# Editing a minibinder against a capsid protein

The target was a capsid protein of unidentified origin: MPRRYCRYYTRPRAPRRKYETNRNFIGLLTNASTQTQQQIVAPSPLPGVRKLKHLRLQLALTGAKNETGQAIGDYQLVIPWALVYVPQGESPGLMNLTTVSSPFYQPANQVLASGVYDPSDGGGFGARVPFSKNLNSGDRVFLIATIIPGVGASGVTATLQGMCTYFIAY

The starting minibinder: HDDDDDEEELYRLMDRFMDAFFAAAQSGSQEAFNRFMENLDEDMMELFREFMRDAEMRQFFLNLMRRRS

Modelled complex:
């Protein structure tokens, strides 16, 4: 059974053992010819079930370059992405942009959130997973992303930065 | 199960902080950063101090502020 967590307060605090607040920095280089992925929630070395809660993703495009390495404007690309629950023994799968509305064909996997990040206004992007997910010890969560370049923009690579935060309850 | 009760305030505090943090970073202006700092309540200021004790978090914050214009 998960245990209750002490309330946050302004005095110096002891470490919060029941709930682990975690953050993972996002650093991806992606292009149209490859899907890039990053493990967000690692498998646990401890046996049992843990509960993933309040998963939040924030992304920002920090750079894009054409095939000769010259910087280009943000309006020349969009970035499909997904947060994927991957049970032990499975892979995050490929983002299938051509055949389904879901980015995945792996029946054991679950898409926790997905979308298309359009950086053309120079802004960042945020998403929240509004539900909890039970994780067995070997289960993982991945961020998957690729790039769709604009018309006439071939050879584009994009650097994404961001942060993913979540709680783990035991 | 009601394992969410005590964490709910922490989640809401973290969510408010992250919204304000990214809004300031996306603006890229010193004025917006100053307003962000001025509008932090006591709890959000403590979270900000906690984040800034971590060297990786400091660098992440600086990268967002400096690369957005």
């Amino acid at each position: 059974m998960p245990r209750r967590y002490c309330r946050y307060y302004t005095r110096p605090r002891a470490p919060r053992r029941k709930y682990e607040t975690n953050r993972n920095f996002i650093g991806l280089l992606t292009n149209a010819s490859t899907q890039t992925q990053q493990q967000i929630v690692a498998p646990s070395p401890l046996p049992g079930v843990r509960k993933l809660k309040h998963l939040r993703l924030q992304l920002a495009l920090t750079g894009a370059k054409n095939e000769t390495g010259q910087a280009i404007g943000d309006y020349q690309l969009v970035i499909p992405w997904a947060l994927v629950y991957v049970p032990q023994g499975e892979s995050p799968g490929l983002m299938n942009l051509t055949t389904v509305s879901s980015p995945f064909y792996q029946p054991a996997n679950q898409v926790l959130a997905s979308g298309v990040y359009d950086p053309s206004d120079g802004g960042g992007f945020g998403a929240r997973v509004p539900f909890s997910k039970n994780l067995n010890s070997g289960d993982r969560v991945f961020l998957i992303a690729t790039i769709i370049p604009g018309v006439g923009a071939s050879g584009v690579t994009a650097t994404l930065q961001g942060m993913c935060t979540y709680f783990i309850a035991y | 199960h009601d394992d969410d009760d005590d964490e709910e305030e922490l989640y809401r505090l973290m969510d408010r902080f992250m919204d304000a943090f990214f809004a300031a970073a996306q603006s890229g202006s010193q004025e917006a950063f100053n307003r962000f700092m001025e509008n932090l309540d006591e709890d959000m200021m403590e979270l900000f101090r906690e984040f800034m004790r971590d060297a990786e978090m400091r660098q992440f914050f600086l990268n967002l502020m400096r690369r957005r214009s």

None of these binders was made or tested, so every structure and outcome is a prediction.

## Helix 3 and the charged contacts

The first design had valine in place of the binder's Phe51, and it was predicted to perform far better than the start. The starting binder had no reliable pose, whereas this one did, with Val51 only grazing target Arg23 and Met163. Removing an obstructive ring probably mattered more than any contact valine made. This design became the incumbent.

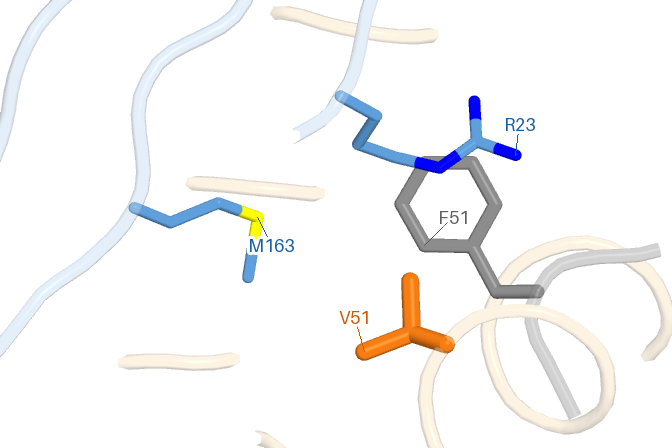
Valine (orange) in place of Phe51 (gray), with target Arg23 and Met163 (blue). In every panel, a dashed line is a polar contact in that particular model; the text counts only contacts that most of the models share.

With arginine in place of Glu9, glutamine in place of Asp15, arginine in place of Leu47 and glutamine in place of Glu50, the result was a large loss in predicted binding. No dependable pose remained. The three acids had formed salt bridges with target Arg4, Arg56, Arg128 and Arg23, so a more positive binder plausibly suited this basic surface poorly.

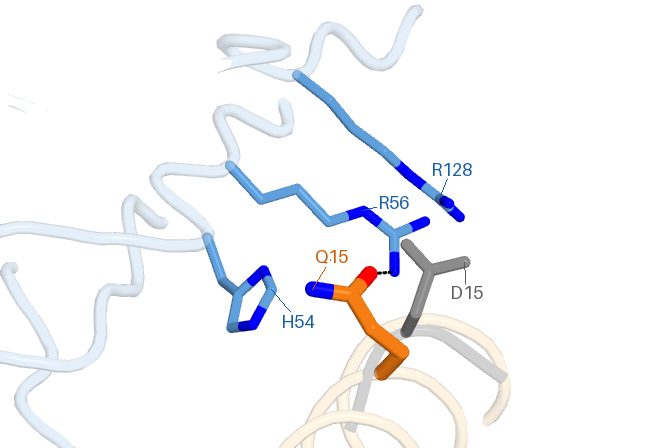
Glutamine in place of Asp15, with target His54, Arg56 and Arg128.

Glutamate in place of Asp15, alone, sharply reduced modelled binding. The longer acid kept the salt bridges to target Arg56 and Arg128. Elsewhere, binder Phe21 lost its packing on target Met163, while binder Leu10 gained target Tyr19. These contacts did not readily explain so large a drop.

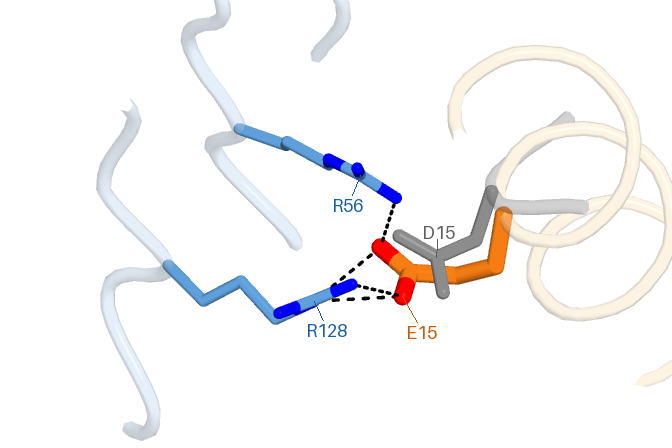
Glutamate in place of Asp15, with target Arg56 and Arg128.

A design with leucine in place of both Glu9 and Glu50, phenylalanine in place of Leu47 and isoleucine in place of Val51 was predicted to perform far worse than the incumbent. Its placement became uncertain. Losing the salt bridges to target Arg4 and Arg23 may have hurt, as may the added bulk on helix 3.

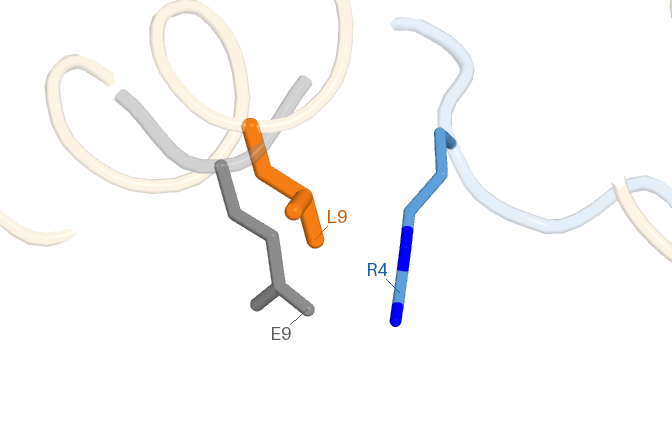
Leucine in place of Glu9, overlaid on the earlier pose, with target Arg4.

## Along helix 1

With tyrosine in place of Asp6, isoleucine in place of Glu7, and leucine in place of both Met18 and Asn63, predicted recognition was far poorer. The binder found no clear pose. The edits removed salt-bridge partners for target Arg7 and Lys53 and hydrogen-bond partners for target His54 and Gln161, though no single loss could be blamed.

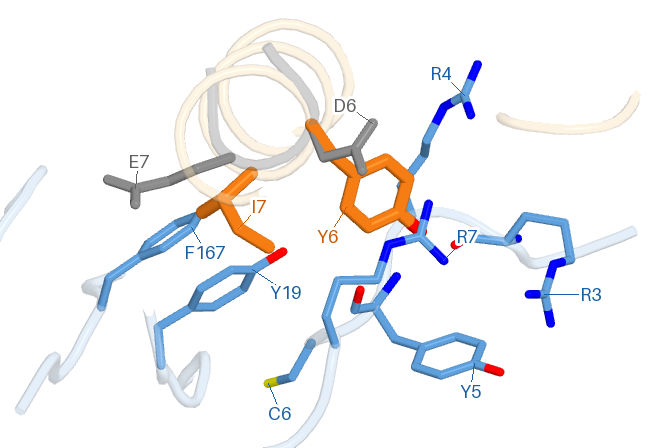
Isoleucine in place of Glu7 and tyrosine in place of Asp6, overlaid on the earlier pose, with target Arg7, Tyr19 and Phe167.

The design with tyrosine in place of Glu7 and leucine in place of Phe21 performed far worse in the predictions. It could not be placed reliably. Tyrosine lacked the charge that had paired with target Lys53, and leucine may have covered target Met163 less well than the ring had.

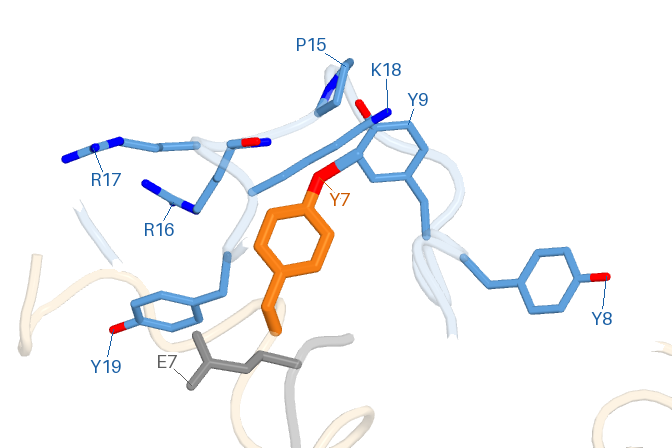
Tyrosine in place of Glu7, with target Arg16, Lys18 and Tyr19.

For tyrosine in place of Phe22, aspartate in place of Glu42, threonine in place of Glu50 and methionine in place of Glu56, the computed result was a large loss. No trustworthy pose emerged. Binder Glu42 had made no steady contact, so likelier causes were the missing salt bridge to target Arg23 or altered packing on target Gln58 and Phe25.

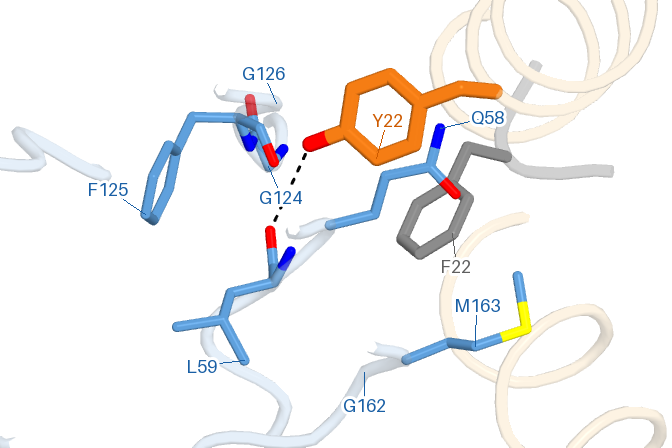
Tyrosine in place of Phe22, with target Gln58 and Met163.

Glutamine in place of both Leu10 and Met18, serine in place of Phe22 and tyrosine in place of Met57 greatly reduced expected binding. The pose was left unresolved. All four original side chains had packed against the target, including its Phe167, Gln58, Met163 and Phe25, so perhaps too much nonpolar contact changed at once.

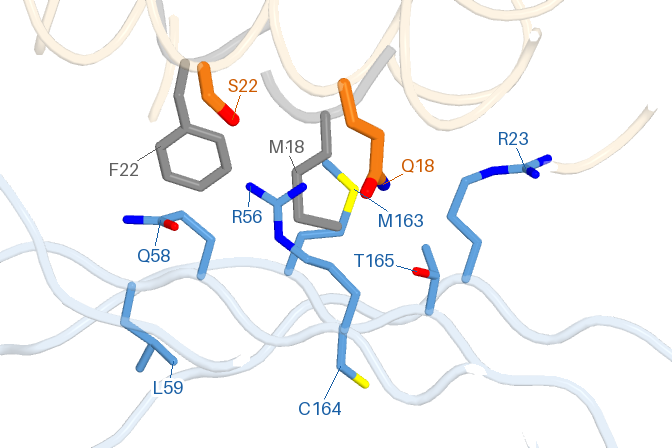
Glutamine in place of Met18 and serine in place of Phe22, overlaid on the earlier pose, with target Gln58, Met163 and Thr165.

## Around target Arg23

A design with histidine in place of Asp2, aspartate in place of Met18, and methionine in place of both Phe22 and Phe60 was predicted to perform far better than the incumbent. Binder Met18 had only packed against the target's strands. In a shifted pose, Asp18 formed a salt bridge with target Arg23, which binder Glu50 released, and a hydrogen bond with target Thr165.

Binder Met22 reached target Met163 as well as Gln58, while binder Met60 stayed against target Phe25, Gln161 and Gly162. The histidine made no lasting contact. A well-placed acid and flexible packing plausibly worked together, and all four edits entered the new incumbent.

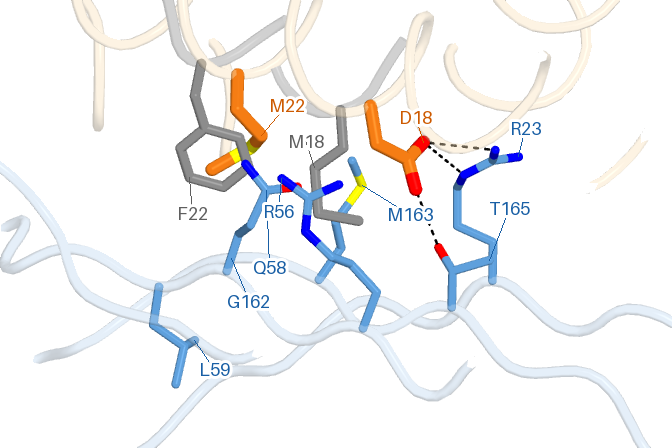
Aspartate in place of Met18 and methionine in place of Phe22, with target Arg23, Gln58, Met163 and Thr165.

With serine in place of Met14 and leucine in place of Gln26, predicted recognition was better. Serine gave up packing on target Thr21, kept Phe167 and added a hydrogen bond to Arg23, a possible source of the gain. Binder Leu26 only brushed target Ala60. The pose shifted again, and target His54 traded binder Glu7 for Asp15. Both edits were carried forward.

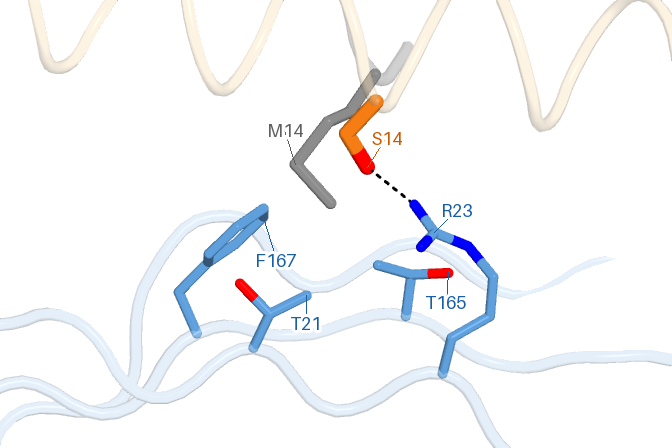
Serine in place of Met14, with target Thr21, Arg23 and Phe167.

## The start of helix 1 and the central strands

The design with glutamate in place of Asp6 was predicted to perform on par with the incumbent. The longer side chain reached target Arg16, where aspartate had lacked a steady partner, but this peripheral contact apparently added little. The edit was not kept.

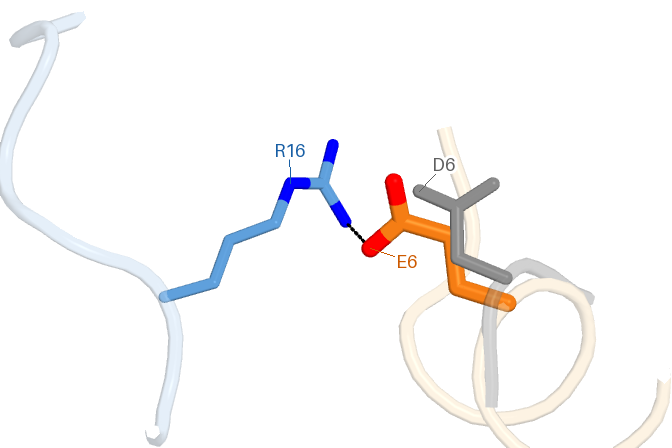
Glutamate in place of Asp6, with target Arg16.

For asparagine in place of Leu10, phenylalanine in place of Ser14, aspartate in place of Glu56 and methionine in place of Leu64, the result was a loss in modelled binding. Phenylalanine packed more broadly than serine but could not supply its hydrogen bond to target Arg23. That may have outweighed the asparagine's new bond to target Tyr19. The other two positions kept their partners.

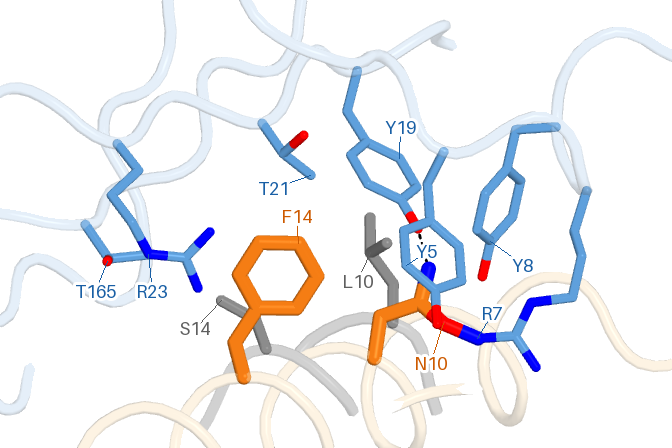
Phenylalanine in place of Ser14 and asparagine in place of Leu10, with target Tyr19, Thr21 and Arg23.

Isoleucine in place of Tyr11, proline in place of Asp18, methionine in place of Leu47 and lysine in place of Met60 severely reduced predicted binding. There was no convincing pose. Proline may have distorted helix 1, lysine brought charge to the site facing target Phe25, and the ring that had rested on target His54 and Phe167 was gone.

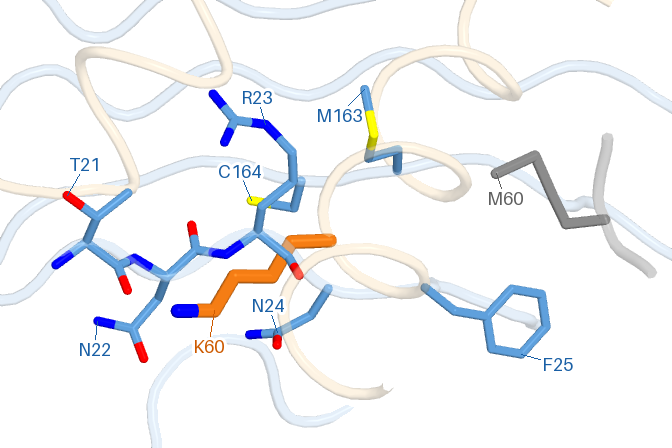
Lysine in place of Met60, overlaid on the earlier pose, with target Phe25 and Met163.

With only histidine in place of Asp18, the binder was predicted to match the incumbent. Histidine lost the salt bridge to target Arg23 but packed more widely and hydrogen-bonded to target Gln58 and Thr165. Binder Asp15 lost its bridge to target Arg56, while binder Asp19 gained one to target Arg128. The exchanges seemed to cancel, and aspartate stayed.

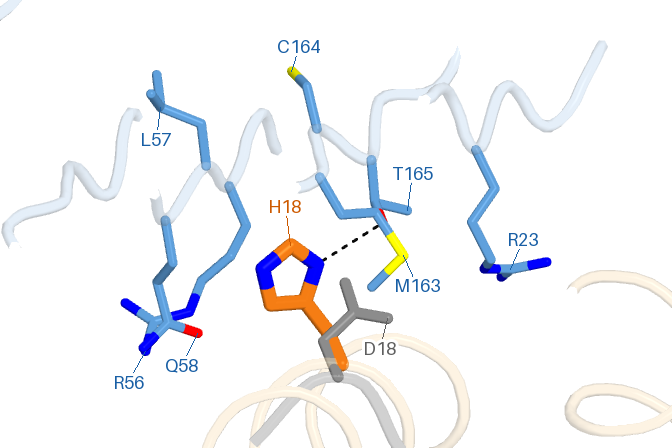
Histidine in place of Asp18, with target Arg23, Gln58 and Thr165.

## Helix 4 and the patch around target Arg56

With phenylalanine in place of Arg67, predicted recognition was essentially unchanged. A hydrogen bond to the backbone of target Gly122 gave way to packing on target Leu61, Thr62 and Gly63, apparently an even trade. The incumbent stood.

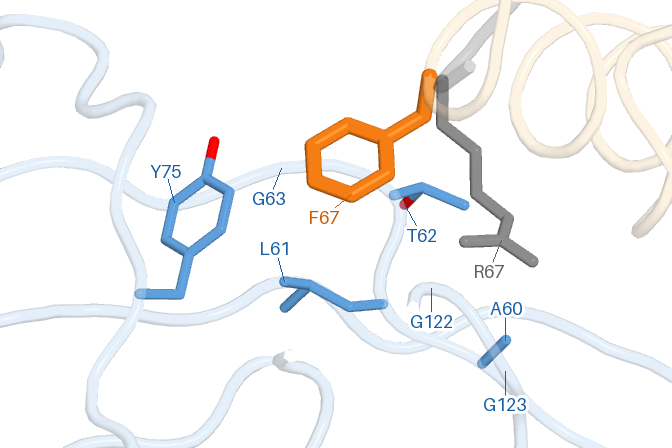
Phenylalanine in place of Arg67, with target Leu61, Thr62 and Gly122.

The design with arginine in place of Asp15 and isoleucine in place of Met22 was computed to perform worse. Aspartate had bonded to target His54 and Arg56, whereas arginine sat near the like charge of target Arg128 in a shifted pose. Isoleucine kept methionine's partners, making the charge reversal the likelier cause.

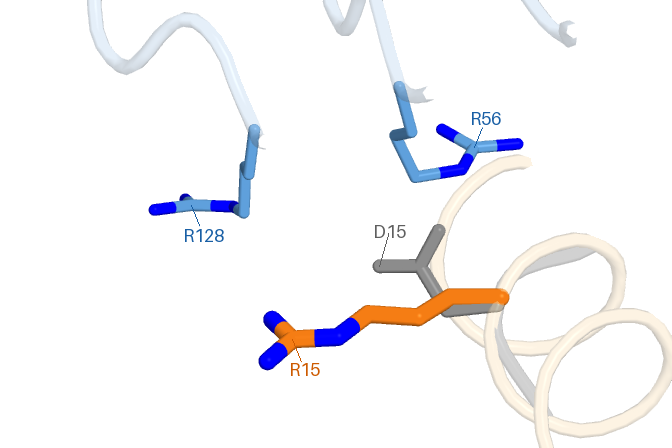
Arginine in place of Asp15, with the old binder overlaid on the new pose beside target Arg56 and Arg128.

For phenylalanine in place of Glu56, the predicted result was parity with the incumbent. Both side chains lay against target Phe25, and the ring offered no evident advantage, so glutamate remained.

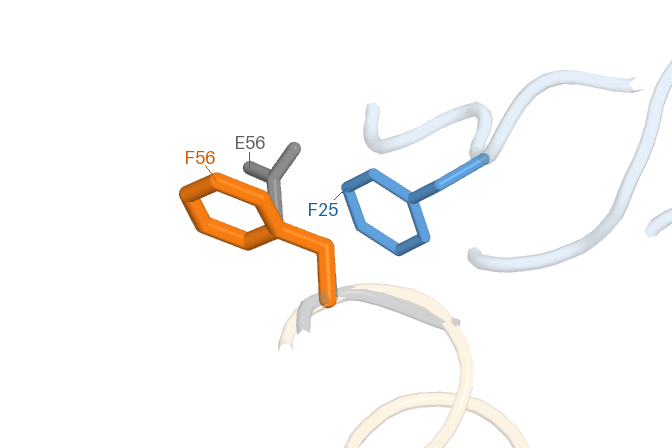
Phenylalanine in place of Glu56, with target Phe25.

Aspartate in place of Leu10, alanine in place of Asp15, threonine in place of Phe21 and methionine in place of Arg68 greatly reduced predicted binding. The binder no longer settled into a clear pose. Weaker packing on target Phe167 and Met163 probably compounded the loss of polar partners for target His54, Arg56 and Gly122.

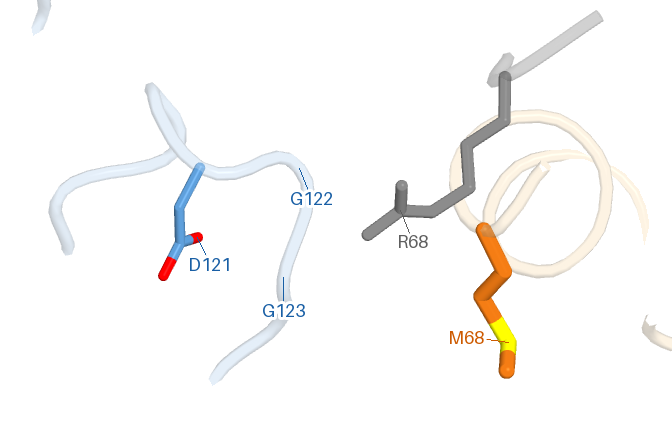
Methionine in place of Arg68, overlaid on the earlier pose, with target Asp121, Gly122 and Gly123.

## The whole interface

The best design overall, predicted to bind far better than the start, carried His2, Ser14, Asp18, Met22, Leu26, Val51 and Met60: HHDDDDEEELYRLSDRFDDAFMAAALSGSQEAFNRFMENLDEDMMELFREVMRDAEMRQMFLNLMRRRS

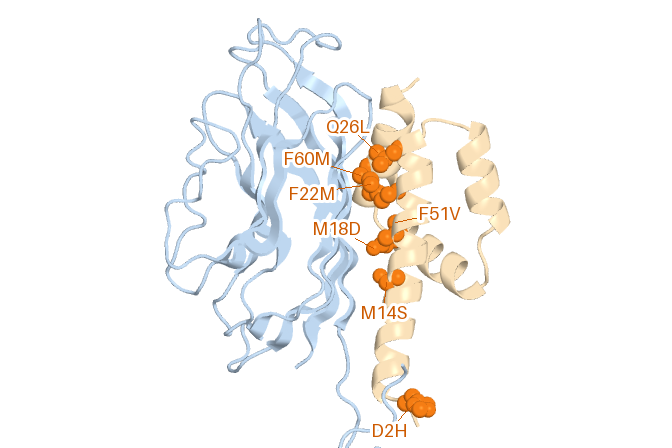
The final complex, with the target pale blue, the binder pale orange and the side chains that differ from the start as orange spheres.

The predictions favored acids on helix 1 facing the target's basic residues: binder Glu7 at target Lys53, and binder Asp15 and Asp19 at target Arg56. Position 15 was particular, since even glutamate fared much worse. Near target Arg23, they favored a compact residue at binder position 51, a hydrogen-bonding aspartate or histidine at 18 and, less certainly, a small polar residue at 14.

Packing in the favored design came from binder Leu10 and Tyr11 on target Phe167, binder Phe21 and Met22 on target Met163, and binder Met57 and Met60 on target Phe25. Binder Asn63 and Leu64 covered target Thr62. The predictions generally disfavored stripping interface acids, adding positive charge near the target's arginines or making several packing residues polar together, though most of that evidence came from combined edits. Aromatic rings at binder positions 56 and 67 brought no predicted gain.